# A minibinder meets D-ribose pyranase

The starting design is a 69-residue minibinder that rests its second and third helices against a helix of D-ribose pyranase from Mycoplasmopsis pulmonis, while its tail follows a neighbouring strand.

Target sequence: MYNQDFQIINTTLNETLSRIQTNQKIVVCDPYFPIPVGANILDLSLIANVPSFKQLMFLIIENLHIKALVLSNEIKEHNYDYLAYLISSKLPISLSNNFEEFKYLSSQNDVVLYVRVGELTPFSNTIVVAGKA

Starting binder: SEEEFRRFARRLRRRIRRLFREGKIKEELKEVLLKSVEHAKNGEQLDIIEKIIKAFENGEYTNDQVFKN

Modelled complex:
Amino acid sequence: MYNQDFQIINTTLNETLSRIQTNQKIVVCDPYFPIPVGANILDLSLIANVPSFKQLMFLIIENLHIKALVLSNEIKEHNYDYLAYLISSKLPISLSNNFEEFKYLSSQNDVVLYVRVGELTPFSNTIVVAGKA
Amino acid sequence: SEEEFRRFARRLRRRIRRLFREGKIKEELKEVLLKSVEHAKNGEQLDIIEKIIKAFENGEYTNDQVFKN
């Protein structure tokens, strides 16, 4: 059978990526992240660590022009592998001062979708800021 | 093998320190990369770190593009 192994087939995610405007945001988050009440949620968590943070971030990076990624500062001490992975994307990375500021930034009305993944590694949360198409 | 893994890690640490000495990365990024090597559990994780190192070595990436703001 033909097809690329990493093509997004999820309808909600595809629709979001096709409609998102410059400076709007997608939050990719772990199962324990406090998503705001009333938010637009795509819950992809299935079992522990599935889908992984890397799997989801890879797909978004390949299918969206990204202006910046925002991470919480704590990732530097608690999640070296995913921080290195995101640095390898060569996208601009901004670190919030701490997780409380990350939560504040992730709760603003410019966030169009929260994507929950199964990743249990601490601080596997990223704000994706859309750039120009 | 385990020995090849350790040798690969040593080479990466040397290259990271060289990038810092040459002014191509700042101290914060140096420490992040060294920590990443230290905690790497397999060759795939080291390959990701090498990709970053190569990008700085080749001028394809600059420190100002990482940890912006």
């Amino acid at each position: 059978m033909y097809n690329q192994d990493f093509q997004i087939i999820n309808t909600t995610l595809n629709e979001t990526l096709s409609r998102i405007q410059t400076n709007q945001k997608i939050v990719v988050c772990d199962p324990y992240f406090p998503i705001p009440v009333g938010a637009n949620i795509l819950d992809l968590s299935l079992i522990a660590n599935v889908p992984s943070f890397k799997q989801l971030m890879f797909l978004i990076i390949e299918n969206l022009h990204i202006k910046a990624l925002v991470l919480s500062n704590e990732i530097k001490e608690h999640n070296y592998d995913y921080l290195a992975y995101l640095i390898s994307s060569k996208l601009p990375i901004s670190l919030s001062n701490n997780f409380e500021e990350f939560k504040y930034l992730s709760s603003q009305n410019d966030v169009v979708l929260y994507v929950r993944v199964g990743e249990l590694t601490p601080f596997s949360n990223t704000i994706v800021v859309a750039g120009k198409a | 093998s385990e020995e090849e893994f350790r040798r690969f890690a040593r080479r990466l640490r040397r290259r990271i320190r060289r990038l810092f000495r040459e002014g191509k990365i700042k101290e914060e990024l140096k420490e992040v990369l060294l920590k990443s090597v230290e905690h790497a559990k397999n060759g795939e994780q080291l390959d990701i770190i090498e990709k970053i190192i190569k990008a700085f070595e080749n001028g394809e990436y600059t420190n100002d593009q990482v940890f912006k703001n």

Binder helices 2 and 3 cover target residues K76 to S88. Binder E60 and Y61 meet the loop around target K90, and the tail reaches target I93 to L95. Residues numbered above 69 always belong to the target, and substitutions always to the binder.

All structures and outcomes here are computed, and none has been confirmed by experiment. Each design is built from, and compared with, the current lead.

## Helix 3 and the interface edges

Q: Binder I48, on helix 3, lies against target A84 and Y85. Would I48->T hurt binding?

A: No, it is predicted to help, and this becomes the current lead. T48 keeps A84 but leaves Y85, and binder Q65 gains a backbone hydrogen bond to target I93. A smaller side chain may let the binder settle more comfortably.

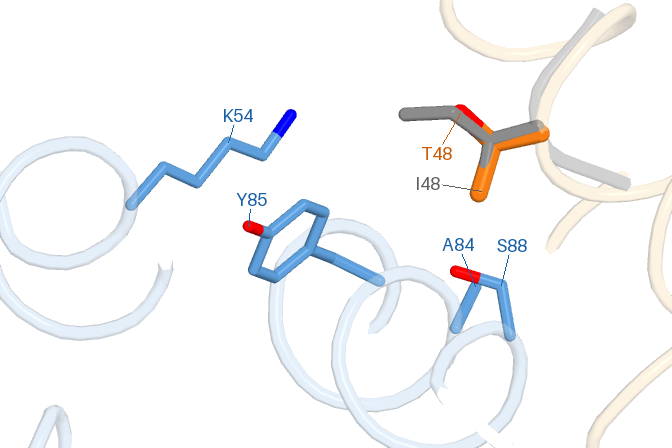
I48->T near target K54, A84, Y85 and S88, with the old side chain gray, the new one orange and the target blue. Dashes in these pictures mark polar contacts in a single prediction; the description keeps to bonds found in a majority of the models.

Q: Binder E28 forms a salt bridge with target K76, Q45 touches D81, I49 grazes A84, and Q65 bonds to I93. What's the verdict on E28->K + Q45->R + I49->V + Q65->G?

A: Unfavorable: predicted binding is far weaker, with no reliable bound arrangement. Repulsion between K28 and K76, or a floppier tail, could contribute.

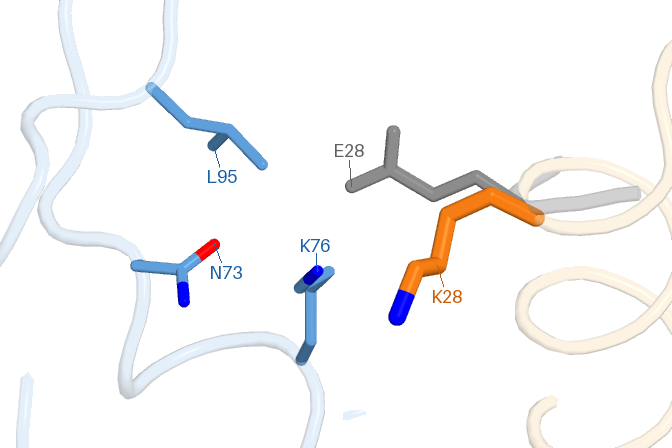
E28->K, overlaid on the earlier pose, near target N73, K76 and L95.

## The target's loop and strand

Q: Binder Y61 leans on target I87 and K90 and hydrogen-bonds to the L91 backbone, while E28 pairs with K76. How does E28->V + Y61->H stack up against the current lead?

A: Far behind in predicted binding, and its placement is uncertain. Valine cannot form the salt bridge, and histidine may not reach as tyrosine does.

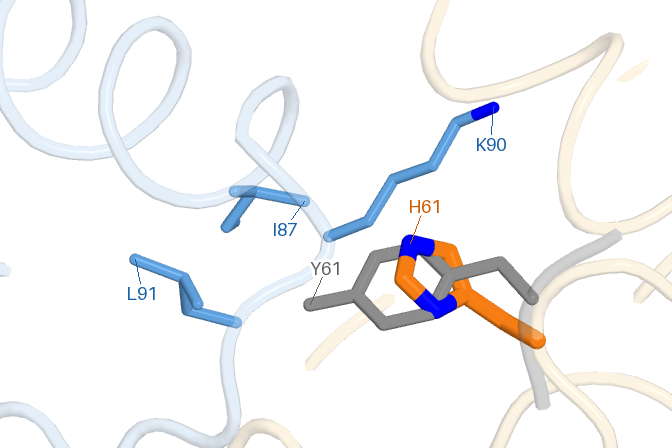
Y61->H beside target I87, K90 and L91.

Q: Binder A55 brushes target K90, E60 forms a salt bridge with it, Y61 lies along the same loop, and V66 touches I87. Is it true that A55->K + E60->D + Y61->V + V66->L binds more poorly?

A: Yes, much more poorly in the prediction, which finds no convincing fit. Shortening residues 60 and 61 while adding positive charge near K90 may undermine the loop contacts.

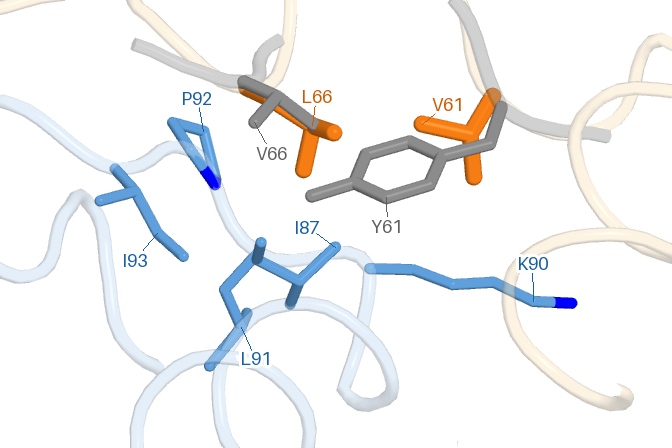
V66->L and Y61->V, overlaid on the earlier pose, near target I87 and K90 to I93.

Q: In the tail, binder F67 rests on target I93 and L95 and bonds to the I93 backbone. Does F67->Y hold on as well?

A: No, it is expected to hold far less well, and no dependable pose emerges. The only addition is a hydroxyl, which these greasy neighbours may accommodate poorly.

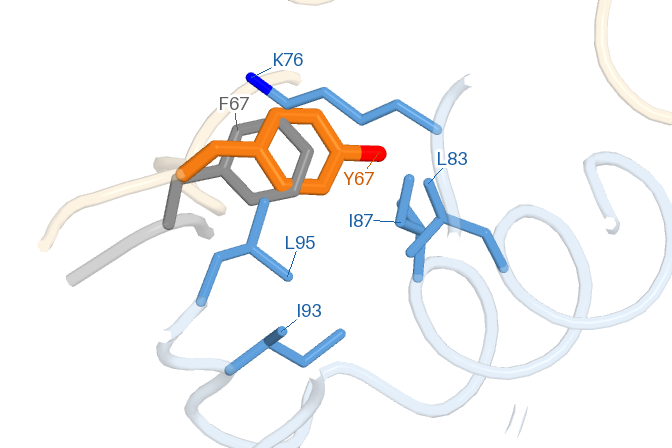
F67->Y among target L83, I87, I93 and L95.

## The helical face and the tail

Q: Binder S36, on helix 2, only skims target Y80 and A84. Does S36->I reduce affinity?

A: No, predicted affinity seems steady, and the current lead stays. I36 settles against both residues, but binder Q45 loses its contact with D81, perhaps cancelling the gain.

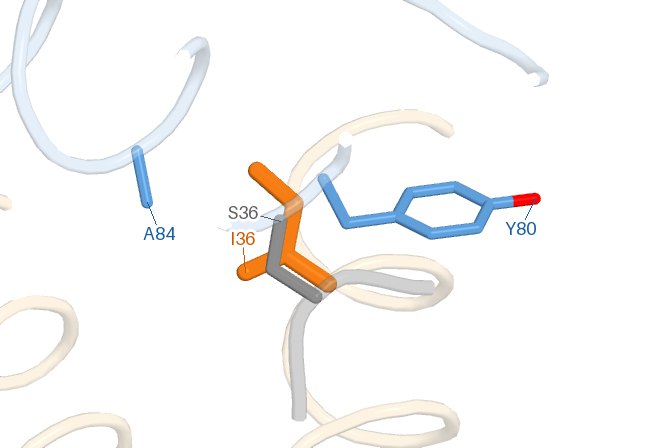
S36->I facing target Y80 and A84.

Q: Binder I52, on helix 3, nestles among target A84, I87 and S88, while Y61 touches I87 and K90 and bonds to L91. Would I52->T + Y61->F hurt?

A: Yes, it is predicted to hurt badly, leaving the binding geometry unresolved. Lost hydrophobic bulk at 52 or the missing hydroxyl at 61 could be responsible.

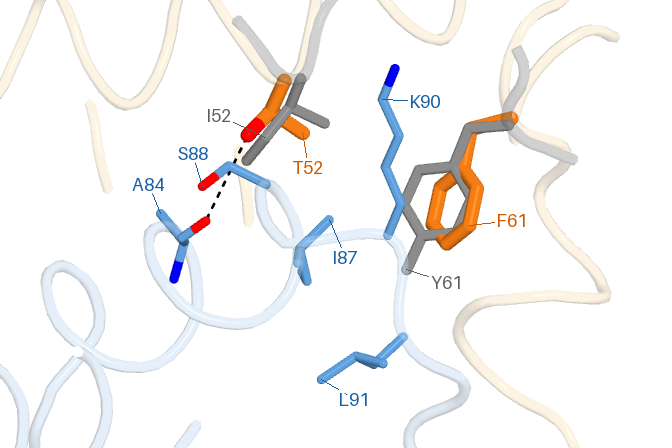
I52->T and Y61->F with target A84, I87, S88, K90 and L91.

Q: What's the verdict on S36->Q, at the serine that skims target Y80 and A84?

A: Unfavorable: computed binding is much weaker, with no trustworthy pose. Since isoleucine is tolerated, glutamine's longer, polar side chain probably suits this patch poorly.

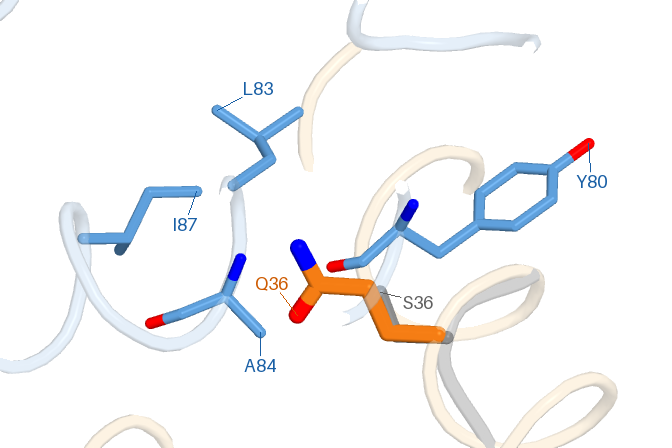
S36->Q, overlaid on the earlier pose, near target Y80, L83, A84 and I87.

Q: Binder S36 grazes the target helix, Y61 holds the loop, Q65 and K68 bond to the I93 backbone, and K68 also bonds to S94. How does S36->V + Y61->Q + Q65->W + K68->T compare with the current lead?

A: It is predicted to fall far behind and cannot be placed reliably. Losing the Y61 ring is a plausible cause, though any of the substitutions could contribute.

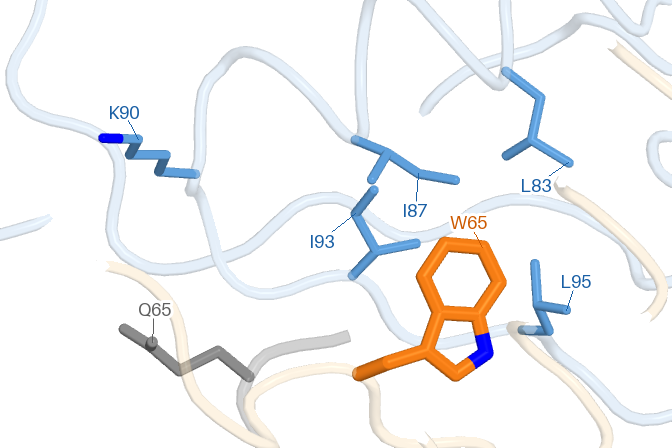
Q65->W near target I87, K90 and I93.

Q: Binder S36 sits lightly on target Y80 and A84, and K68 bonds through its backbone to I93 and S94. Is it true that S36->I + K68->S binds more poorly?

A: No, it is predicted to bind more strongly, and both substitutions join the current lead. I36 presses on Y80 and A84, while S68 only grazes the strand. Binder Y61 gains packing against L91, and V66 leaves I87. Since S36->I alone is neutral, K68->S or the pairing appears to matter, though the contacts don't explain why.

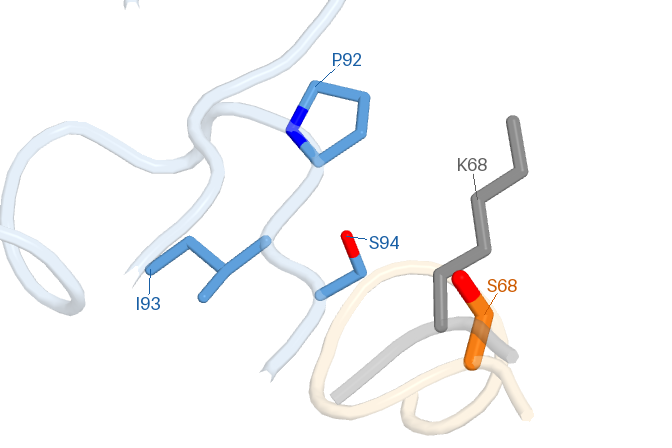
K68->S beside target P92, I93 and S94.

Q: Binder R18 and F20 on helix 1 and E38 on helix 2 make no lasting target contact, and S68 grazes I93 and S94. Does R18->K + F20->L + E38->K + S68->I hold on as well?

A: Yes, and even better by prediction, so all four carry forward. I68 restores backbone hydrogen bonds to I93 and S94 and rests against S94, while the others still lack steady contact. Isoleucine's preference for extended strands may help, but its effect is not isolated.

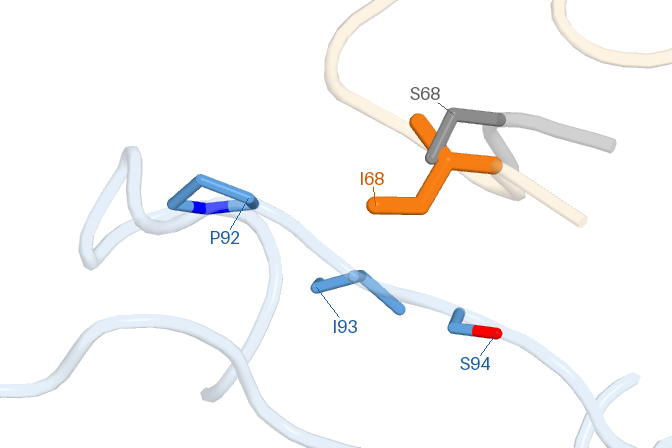
S68->I beside target P92, I93 and S94.

## Around target A84

Q: Binder I36 now covers target Y80, L83 and A84. Does I36->N reduce affinity?

A: Yes, predicted affinity drops sharply, and the pose becomes uncertain. As with glutamine, a polar amide probably finds little to bond with on this hydrophobic patch.

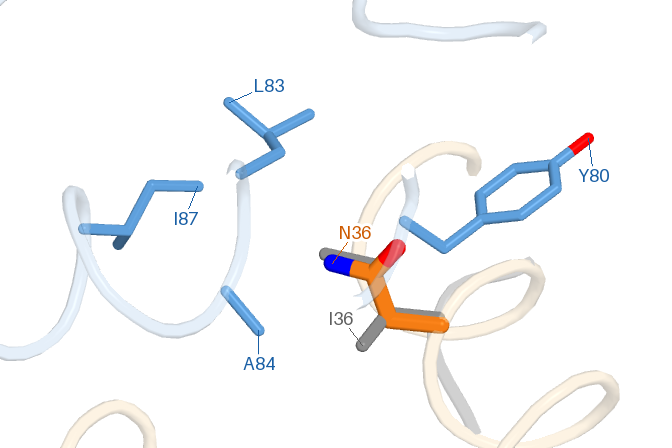
I36->N, overlaid on the earlier pose, near target Y80, L83, A84 and I87.

Q: Binder T48 touches target A84. Would T48->L hurt binding?

A: Yes, it is predicted to hurt, although L48 reaches S88 as well as A84. Threonine has now outperformed both isoleucine and leucine, suggesting a preference for something smaller or more polar.

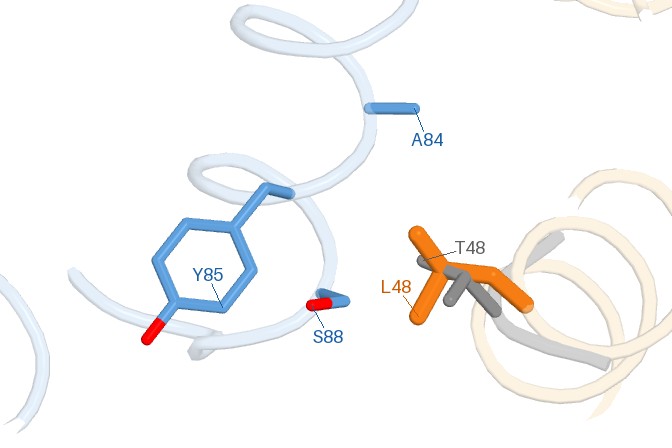
T48->L near target A84, Y85 and S88.

Q: Binder I52 contacts target A84, I87 and S88, and Y61 engages I87, K90 and L91. What's the verdict on I52->V + Y61->H?

A: Unfavorable: modelled binding is far weaker. V52 loses A84, H61 keeps only K90, and binder A55 slips off K90. Both smaller side chains seem to leave the surface underfilled.

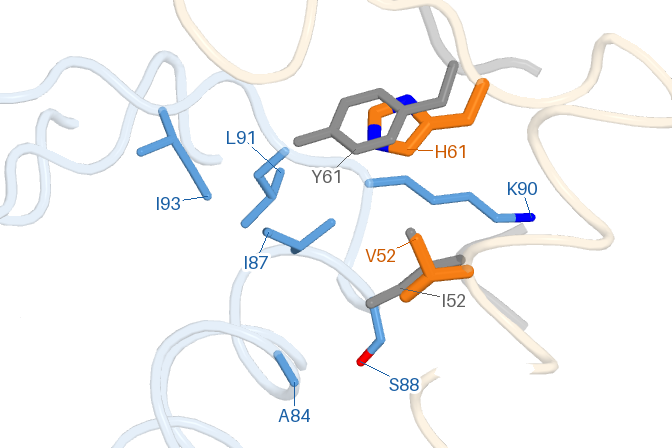
Y61->H and I52->V with target A84, I87, S88, K90 and L91.

Q: How does I52->V alone stack up, trimming the side chain that spans target A84, I87 and S88?

A: Far behind the current lead in predicted binding. Valine keeps I87 and S88 but misses A84, so isoleucine's extra carbon appears important to the fit.

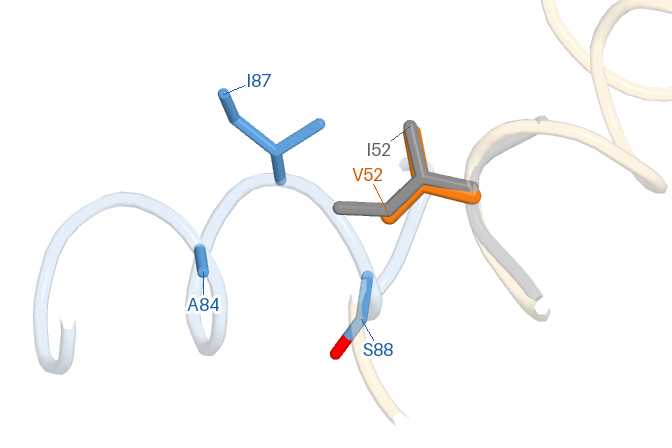
I52->V facing target A84, I87 and S88.

## The rim and the tail's tip

Q: Binder E28 pairs with target K76, and the terminal N69 brushes S94 and L95. Is it true that E28->D + N69->G binds more poorly?

A: Yes, predicted binding is weaker. D28 has no steady target contact, and G69 brushes only S94. Aspartate may be too short for the salt bridge, though glycine could also loosen the tail.

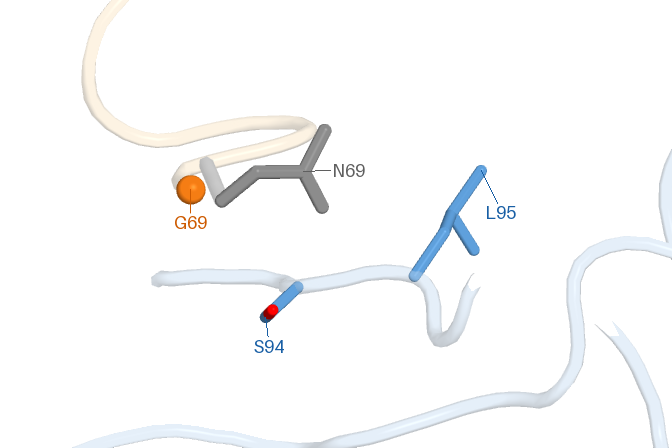
N69->G near target S94 and L95.

## What this target wants

The best design overall carries R18->K + F20->L + S36->I + E38->K + I48->T + K68->I. It is predicted to bind far better than the start, with a confidently modelled interface.

Final binder: SEEEFRRFARRLRRRIRKLLREGKIKEELKEVLLKIVKHAKNGEQLDTIEKIIKAFENGEYTNDQVFIN

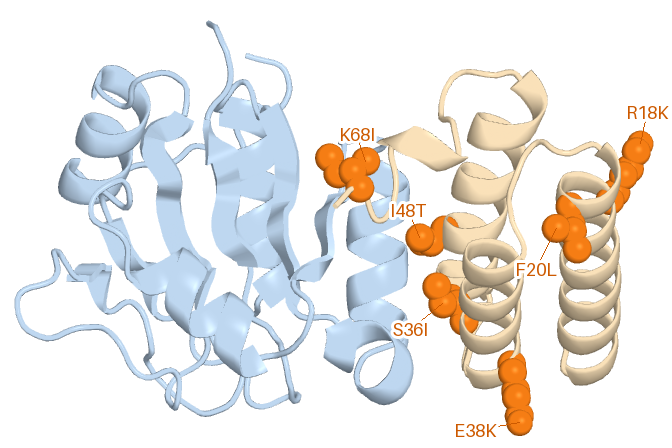
The final complex, with the target pale blue, the binder pale orange and side chains that differ from the start as orange spheres.

Along the target helix, the predictions favor closely fitted hydrophobic residues: isoleucine at binder position 52 and, alongside the tail changes, at 36, with the smaller threonine at 48. At the target loop they favor Y61, offering a ring and a hydrogen bond, although it is never substituted alone. Along the strand, the favored tail makes backbone hydrogen bonds through Q65, F67 and I68, with F67 resting on target L95. Binder E28, K35 and E60 add salt bridges to target K76, E77 and K90, respectively.

The predictions argue against amides at 36, leucine at 48, valine at 52 and tyrosine at 67. More tentatively, they also favor leaving E28 and Y61 unchanged.